An antibody Fv against a Streptomyces transcriptional regulator

The starting design is an antibody Fv that sits against an arginine-rich face of a transcriptional regulator from Streptomyces. The structures and binding changes described here are all computed, and none has been observed in an experiment.

Target, possibly a single domain of the protein: MLATRLSAMLPGVATVRVTLRDPRMGWPRIDASAHDEHGKRVRVSHAQSQVAARWIIRAHPEAGWQQSRAFNLRTAELDADGGR

Starting Fv: VH: EVKLHQSGAELVNPGASVKISCKAPGYPNGFLYIEWVKQRPGHGLEWIGEIDVGYGSTNYNEKFKDKATFTADTSSNTAYMQLSSLTSDDSAVYYCAKDDFEYWGQGTTVTVSS VL: DIELTQSPSSMYASLGERVTITCKASQDVDDDLNWFQQKPGKSPKTLIYHASSLQDGVPSRFSGSGSGQDYSLIISSLEFEDMGIYYCLQSSKDPLTFGGGTKLELK

In silico complex, binder last:
Amino acid sequence: MLATRLSAMLPGVATVRVTLRDPRMGWPRIDASAHDEHGKRVRVSHAQSQVAARWIIRAHPEAGWQQSRAFNLRTAELDADGGR
Amino acid sequence: EVKLHQSGAELVNPGASVKISCKAPGYPNGFLYIEWVKQRPGHGLEWIGEIDVGYGSTNYNEKFKDKATFTADTSSNTAYMQLSSLTSDDSAVYYCAKDDFEYWGQGTTVTVSS
Amino acid sequence: DIELTQSPSSMYASLGERVTITCKASQDVDDDLNWFQQKPGKSPKTLIYHASSLQDGVPSRFSGSGSGQDYSLIISSLEFEDMGIYYCLQSSKDPLTFGGGTKLELK
């Protein structure tokens, strides 16, 4: 369900990497980037990346986000930064 | 406060190569991309490309794809840019930047002698 | 490539003056527009990201506005430390491109 909705919003995207940062003097910041099945960055709008990241964070209430994590749109699984 | 540290200035002959390093000190996460930017004296800023330090994947501005080569060492949080076949047009200050330009390095001046 | 045209290319302004710098994109950049300040001999410093979001540590007298192709950086009350060159950057489409810069000098 989450993976299906993300695939529809983000054509060509295989993974979304998400990190939640606590800036020293500002609001919490969500960093997100999208990648195709070959690991190449896919440019998506900031608005889309933020929606995707918030959906992924909300769907994984027990995950820690101080380390980046990768959500795989094909398997619907959340991995520790999928580069490994 | 958090700063990227770049390697020092280079004075080189035409046709040579240089390799510029960009180290992100002591940061365990949030290191998604290193961007490389060229600034010639009296000119604006040009994006050279980026490297995903975690995956090693690269994305080059087509203008620079035959000039620049990106590599990274994930264990030391260091990205590298090699510039090849240098000409006077390559004389510039080169910057690295992190996290969609949130943090910038101090710049590395490359001077190609005539 | 998306071309960014900044206006003016240079200007003089007085302390306390409201300053507006514009950046016009050759196509819609969907608010993926950033603003940087560069002082002589220094690296650029991010002021505004995603059209209107203020970077941490940047004074609140700076603001960004606009959408689509037309964006502005506003300094509500100019201070001496605000002298330098201002650049816009679009991060909507590859290759990423910068505006030509706006030099801001004290009158």

Numbering runs sequentially along each chain, without an antibody scheme. Binder residues carry VH or VL, and all others are the target's.

The starting interface is largely acid against base. Target Arg41 forms salt bridges with VH Glu35, Glu50 and Asp100, while VH Tyr33 lies against it and target His35. Target Arg43 pairs with VH Glu50 and VL Asp94. VH Asp52 and Tyr55 attend to target Arg17, and VH Glu102 reaches target Arg21 and Arg29. Beside these, VL Asp30, Asp32 and His50 hydrogen bond to the helical stretch at target Ser45 and His46. Each candidate is made from the best design so far, the parent, and compared with it.

VL Asp56Gly + VL Leu96Tyr is expected to lower affinity for the target. VL position 56 has no steady contact with either side chain. In CDR-L3, VL Leu96 only grazes target Arg43, whereas the tyrosine lies against it and adds a hydrogen bond. VH Phe31 also gains packing, but the salt bridge from VH Glu35 to target Arg41 disappears. The larger ring may disturb the charge pairing around these neighbouring arginines. The starting design remains the parent.

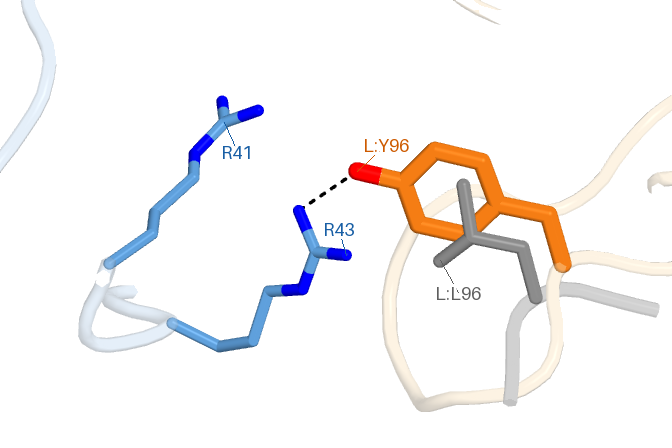
VL Leu96Tyr near target Arg41 and Arg43, with the old side chain gray, the new one orange and target residues blue. These views use one predicted model apiece and draw its polar contacts as dashes; a bond that most other predictions lack is treated as absent in the text.

If you make VH Tyr33Gln + VH Asp52Leu, predicted binding falls sharply. The model can no longer place the Fv with confidence, so there are no new contacts to read. One swap removes the CDR-H1 ring that lies against target His35 and Arg41, and the other removes the CDR-H2 charge that pairs with target Arg17. Either could be costly, and neither is kept.

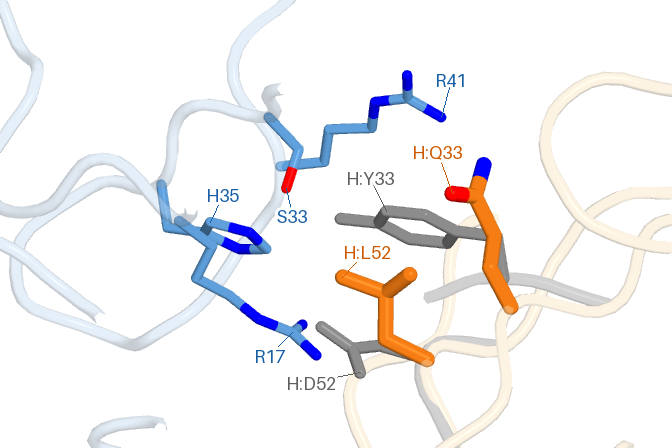
VH Tyr33Gln + VH Asp52Leu laid onto the parent's pose, with target Arg17, Ser33, His35 and Arg41.

With VL His50Ala + VL Ser92Tyr, computed affinity stays about level with the parent's. In CDR-L2, the alanine still touches target His46 but gives up the histidine's hydrogen bond. In CDR-L3, the tyrosine merely brushes target Arg43, as the serine does. Unless the swaps offset each other, that hydrogen bond seems worth little. The parent stands.

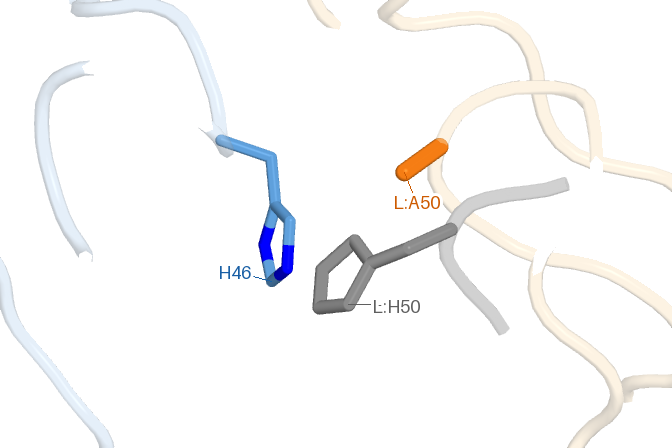
VL His50Ala beside target His46.

The way I read the prediction, VH Tyr55His + VH Asp100Lys is a gain for binding. VH His55 keeps the tyrosine's packing on target Arg17 and adds a hydrogen bond to it. The charge reversal in CDR-H3 gives up a salt bridge to target Arg41, and the lysine makes only light contact around target Ala32, His46, Ser49 and Gln50. The pose shifts, however: VH Asp99 takes over at Arg41, and VH Lys98 pairs with target Asp31, while VL His50 loses its hydrogen bond. The benefit may come from this reseating as much as from either side chain. Both swaps go into the new parent.

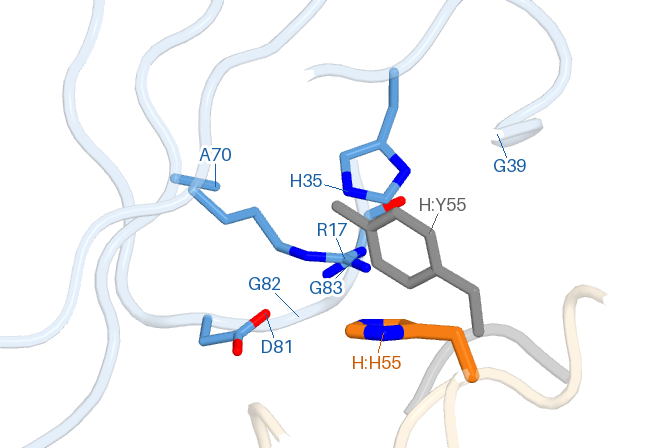
VH Tyr55His with target Arg17, His35, Gly39 and Asp81 among the surrounding residues.

When introduced into this parent, VH Gly54Asp + VL Ser92Asn improves modelled binding. Neither swap's own contacts explain it. VH position 54, in CDR-H2, has no steady partner before or after, and VL Asn92 just skims target Arg43 and Ser45. Elsewhere, VH Lys100 replaces VH Lys98 as the partner of target Asp31, and VL Leu96 settles against target Arg43, so a small adjustment in fit may be responsible. Both swaps are carried forward.

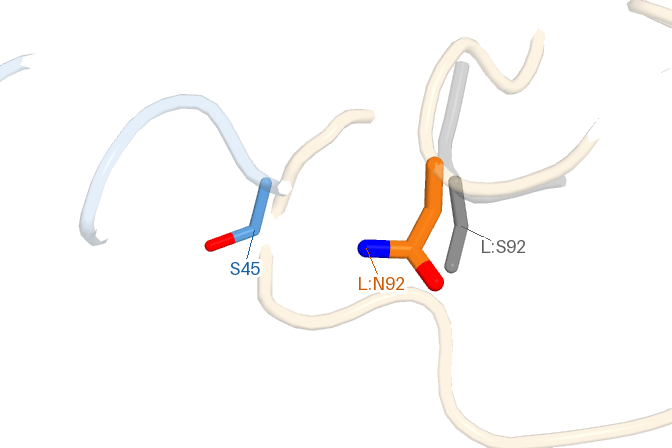
VL Ser92Asn near target Ser45.

VH Tyr33Trp + VL Asn92His is expected to lower affinity a great deal. The contacts hardly account for this: the tryptophan lies against target His35 and Arg41 as the tyrosine does, and VL position 92 stays at the fringe. I suspect the larger indole, which lacks the hydroxyl, fits less well, but the two swaps are not separated. The parent is unchanged.

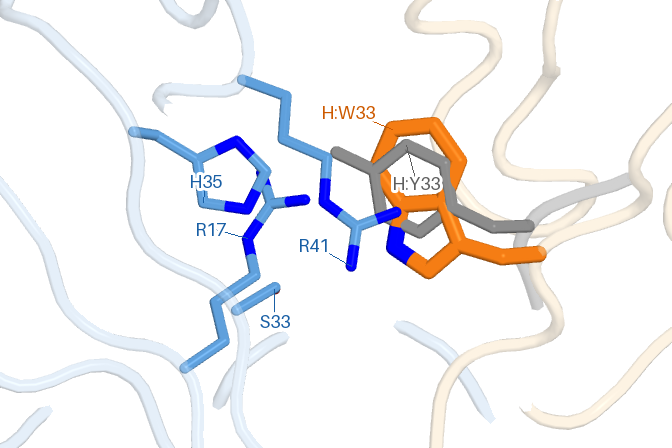
VH Tyr33Trp with target Arg17, Ser33, His35 and Arg41.

If you make VH Tyr33His + VH Asp99Ser, predicted binding drops steeply. The smaller ring hydrogen bonds to target Arg41 but no longer packs against it or His35. VH Ser99 forfeits the aspartate's salt bridge to Arg41 and only grazes target Arg21. The pose moves, and CDR-H2 loses both the VH Asp52 salt bridge to target Arg17 and the VH His55 hydrogen bond to target Asp81. Loosening the hold on Arg41 from two sides plausibly unseats the neighbouring loop. The candidate is dropped.

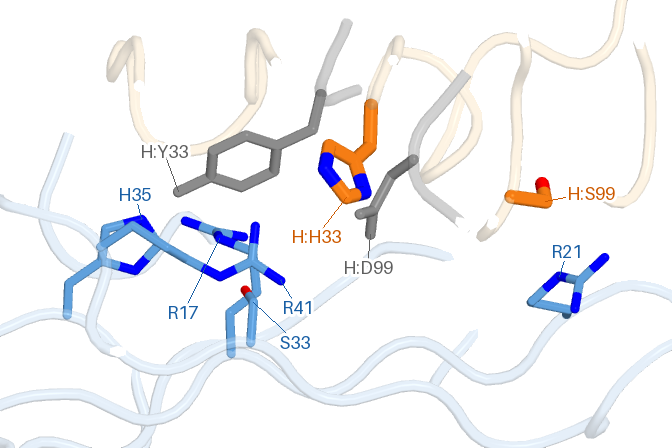
VH Tyr33His + VH Asp99Ser with target Arg17, Arg21, Ser33, His35 and Arg41.

Following VH His55Arg + VH Glu102Ala, computed affinity increases over the parent's. Locally the trade looks unpromising. VH Arg55 loses the histidine's hydrogen bonds to target Arg17 and Asp81, and packs against Arg17 and Arg84 despite sharing their charge. VH Ala102, in CDR-H3, surrenders the salt bridges to target Arg21 and Arg29 and rests on target Trp27.

The pose shifts again, bringing VH Val2 and Tyr27 onto target Met25, with the tyrosine also against Arg21. VH Asp99 leaves target Arg41 for Arg21, and VL Asp56 loses a salt bridge to target Arg29. My inference is that the small alanine lets the Fv close onto the target's Met25 to Trp27 loop, and that the buried nonpolar surface outweighs the lost charge pairs, though the arginine may contribute too. This candidate becomes the parent.

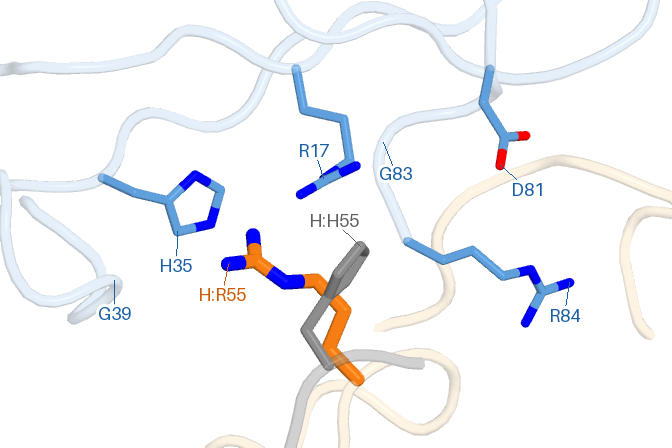
VH His55Arg with target Arg17, Asp81 and Arg84 among the surrounding residues.

As I read the model, VH Phe31Arg + VL Ser91Phe is a heavy loss for binding. No reliable pose emerges. In the parent, VH Phe31 of CDR-H1 spreads across the target's strands, over Arg17 to Thr19 and Asp31 to Ser33. An arginine would replace that flat hydrophobic cover with a flexible charge beside Arg17. VL Ser91 scarcely reaches target Arg43, but a phenylalanine there could crowd CDR-L3. Both swaps are discarded.

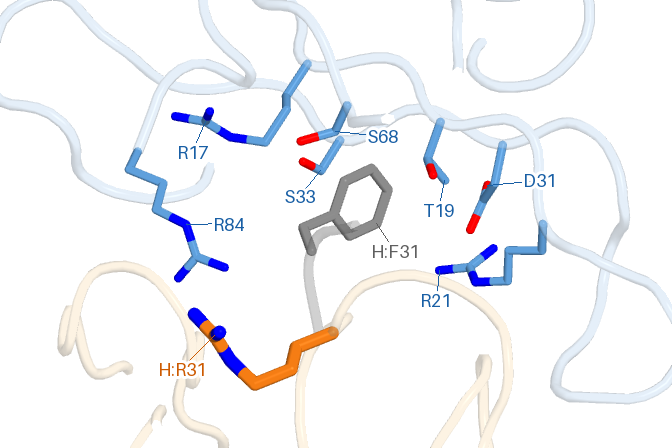
VH Phe31Arg laid onto the parent's pose, with target Arg17, Thr19, Asp31 and Ser33 among the residues drawn.

Put into the parent, VH Asp54Glu + VL His50Arg impairs predicted binding. In this parent's pose VH Asp54 has a salt bridge to target Arg84, and the longer glutamate holds no steady contact. VL Arg50 keeps the packing on target His46 and adds a hydrogen bond, which again seems to count for little. CDR-H1 loosens too, with VH Tyr27 and Asn29 losing contacts. Side-chain length at VH position 54 may matter as well as charge. The parent stays.

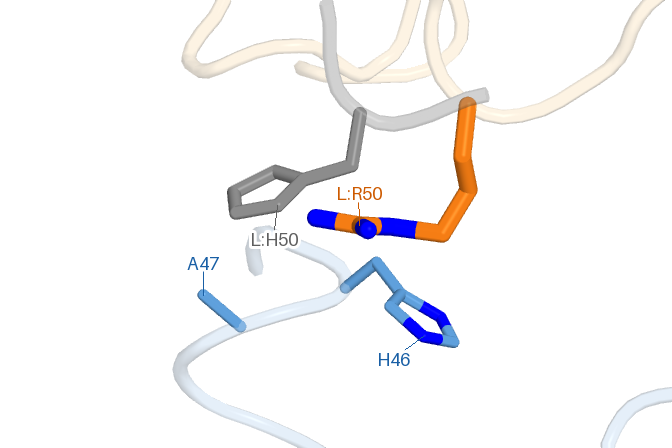
VL His50Arg beside target His46 and Ala47.

VH Lys100Asp + VL Gln55Asn is expected to weaken affinity. The parent's lysine lies along target Trp27, pairs with Asp31 and hydrogen bonds to His46 and Ser49. The aspartate makes no steady contact, and does not recover the bridge to target Arg41 that it has in the starting design. This site now appears to suit a long, positive side chain. Shortening VL Gln55 in CDR-L2 also removes packing on target Trp27, so the cost may be shared. Neither swap is kept.

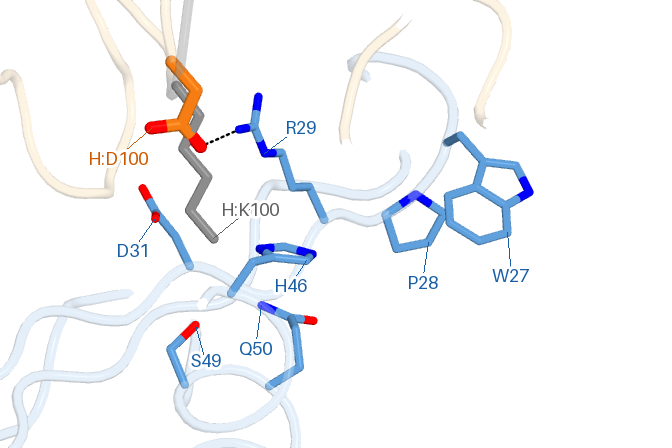
VH Lys100Asp with target Trp27, Asp31, His46 and Ser49 among the surrounding residues.

If you make VH Tyr27Gln + VH Tyr33Lys, modelled binding falls a long way. The Fv has no well-defined placement. The parent's VH Tyr27 hydrogen bonds to target Arg21 and packs against Arg21, Met25 and Gly26. VH Tyr33 lies on target Ser33 and Arg41 and hydrogen bonds to His35. Both CDR-H1 rings go at once, and the lysine would put a positive charge next to Arg41. The parent is retained.

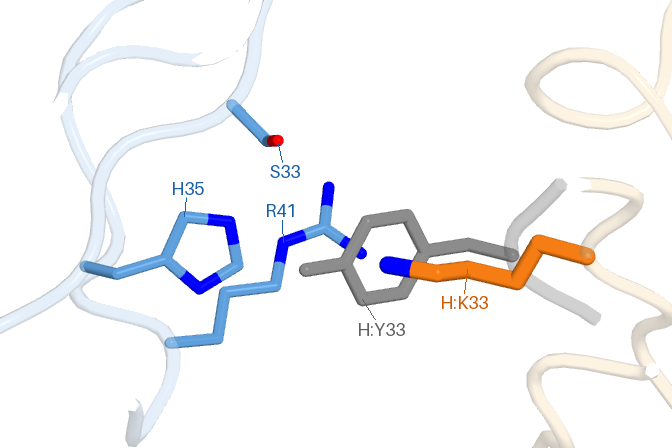
VH Tyr33Lys laid onto the parent's pose, with target Ser33, His35 and Arg41.

Relative to the parent, computed affinity decreases with VH Tyr27Ser + VL Tyr49Pro. The serine keeps none of the tyrosine's contacts, and VH Val2 comes off target Met25. VL Tyr49 is a framework residue that packs against target Trp27 and His46, and the proline reaches neither. It may also strain the framework strand. Both swaps strip aromatic surface from around the same target loop, which probably explains the result. They are not adopted.

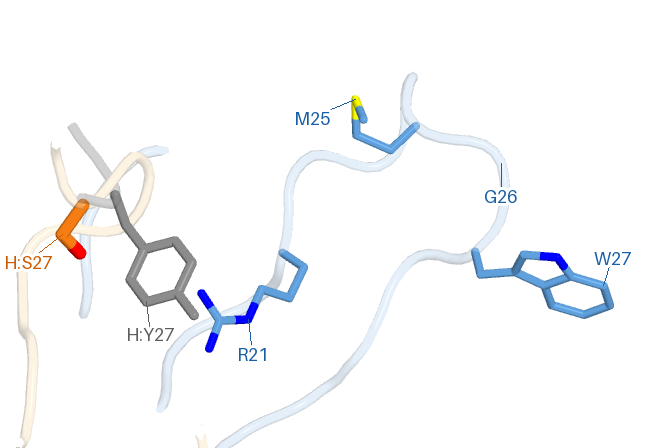
VH Tyr27Ser with target Arg21, Met25, Gly26 and Trp27.

To my eye, the model makes VH Tyr27Leu + VH Pro28Gly a loss for binding. The leucine is hydrophobic but finds no steady contact, and the glycine gives up the proline's faint touch on target Met25. The pose shifts, VH Asn29 loses its backbone hydrogen bond to target Ser68, and VH Phe31 lifts off target Arg17 and Thr19. Removing a ring and a rigid proline together may leave CDR-H1 too mobile. The parent holds.

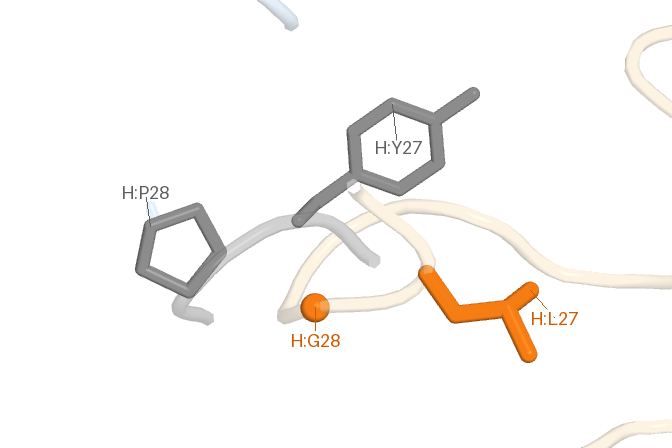
VH Tyr27Leu + VH Pro28Gly, with the parent laid onto the new pose and no target residue near enough to draw.

Introduced together, VH Tyr27Gly + VH Asn29Tyr impairs predicted binding. The glycine makes no steady contact. VH Tyr29 trades the asparagine's hold on target Gln67 and Ser68 for broad packing along Leu20 to Pro23 and Gln66, and VH Gly30 gains a backbone hydrogen bond to Gln66. But VH Phe31 loses target Arg17, Thr19 and Asp31. Moving the ring along the loop apparently does not repay what it displaces, and the swaps are set aside.

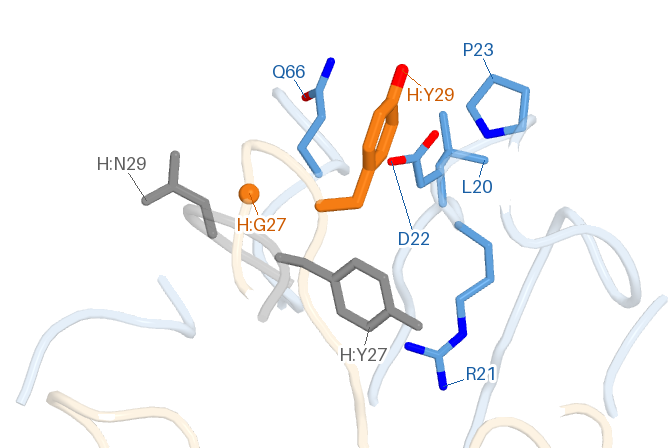
VH Tyr27Gly + VH Asn29Tyr, with the parent laid onto the new pose beside target Leu20 to Pro23 and Gln66.

The best design overall is therefore the candidate that brought in VH Arg55 and Ala102. Relative to the start it carries VH Gly54Asp + VH Tyr55Arg + VH Asp100Lys + VH Glu102Ala + VL Ser92Asn. It is predicted to bind far better, with a confidently modelled interface.

Final Fv: VH: EVKLHQSGAELVNPGASVKISCKAPGYPNGFLYIEWVKQRPGHGLEWIGEIDVDRGSTNYNEKFKDKATFTADTSSNTAYMQLSSLTSDDSAVYYCAKDKFAYWGQGTTVTVSS VL: DIELTQSPSSMYASLGERVTITCKASQDVDDDLNWFQQKPGKSPKTLIYHASSLQDGVPSRFSGSGSGQDYSLIISSLEFEDMGIYYCLQSNKDPLTFGGGTKLELK

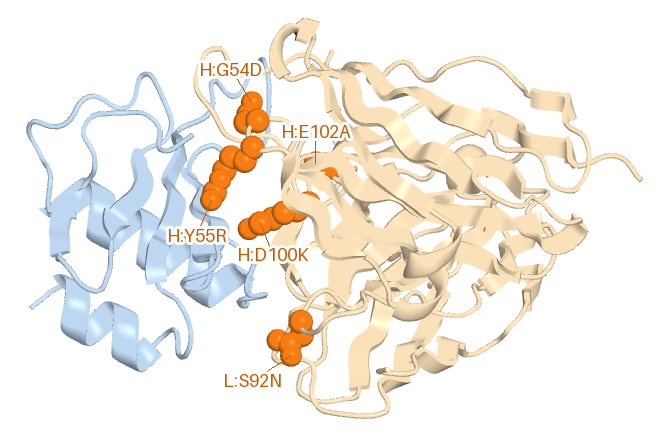
The whole final complex, with the target pale blue, the binder pale orange and the side chains that differ from the start as orange spheres.

Because the swaps come in pairs, what the predictions favor at any single position is an inference. The strongest pattern is an aromatic CDR-H1: VH Tyr27 against target Arg21 and Met25, VH Phe31 over the strands, and VH Tyr33 between target His35 and Arg41. Every candidate that replaces one of these fares worse, and those altering VH Tyr33 fare far worse, even with another ring. Around target Trp27, the predictions favor close packing from a small VH Ala102, VL Tyr49 and VL Gln55, with a long, basic VH Lys100 reaching target Asp31.

Acids are favored where they meet a particular arginine: VH Glu50 at target Arg41 and Arg43, VL Asp94 at Arg43, VH Asp99 at Arg21 and the short VH Asp54 at Arg84. VH position 55 accepts histidine or arginine stacked against target Arg17, and VL position 92 contributes little direct contact. The things to avoid are thinning the aromatic packing, adding a hydrogen bond at the expense of neighbouring contacts, and assuming that a basic target calls for acid everywhere, since the best design gives up the acids at both VH 100 and VH 102.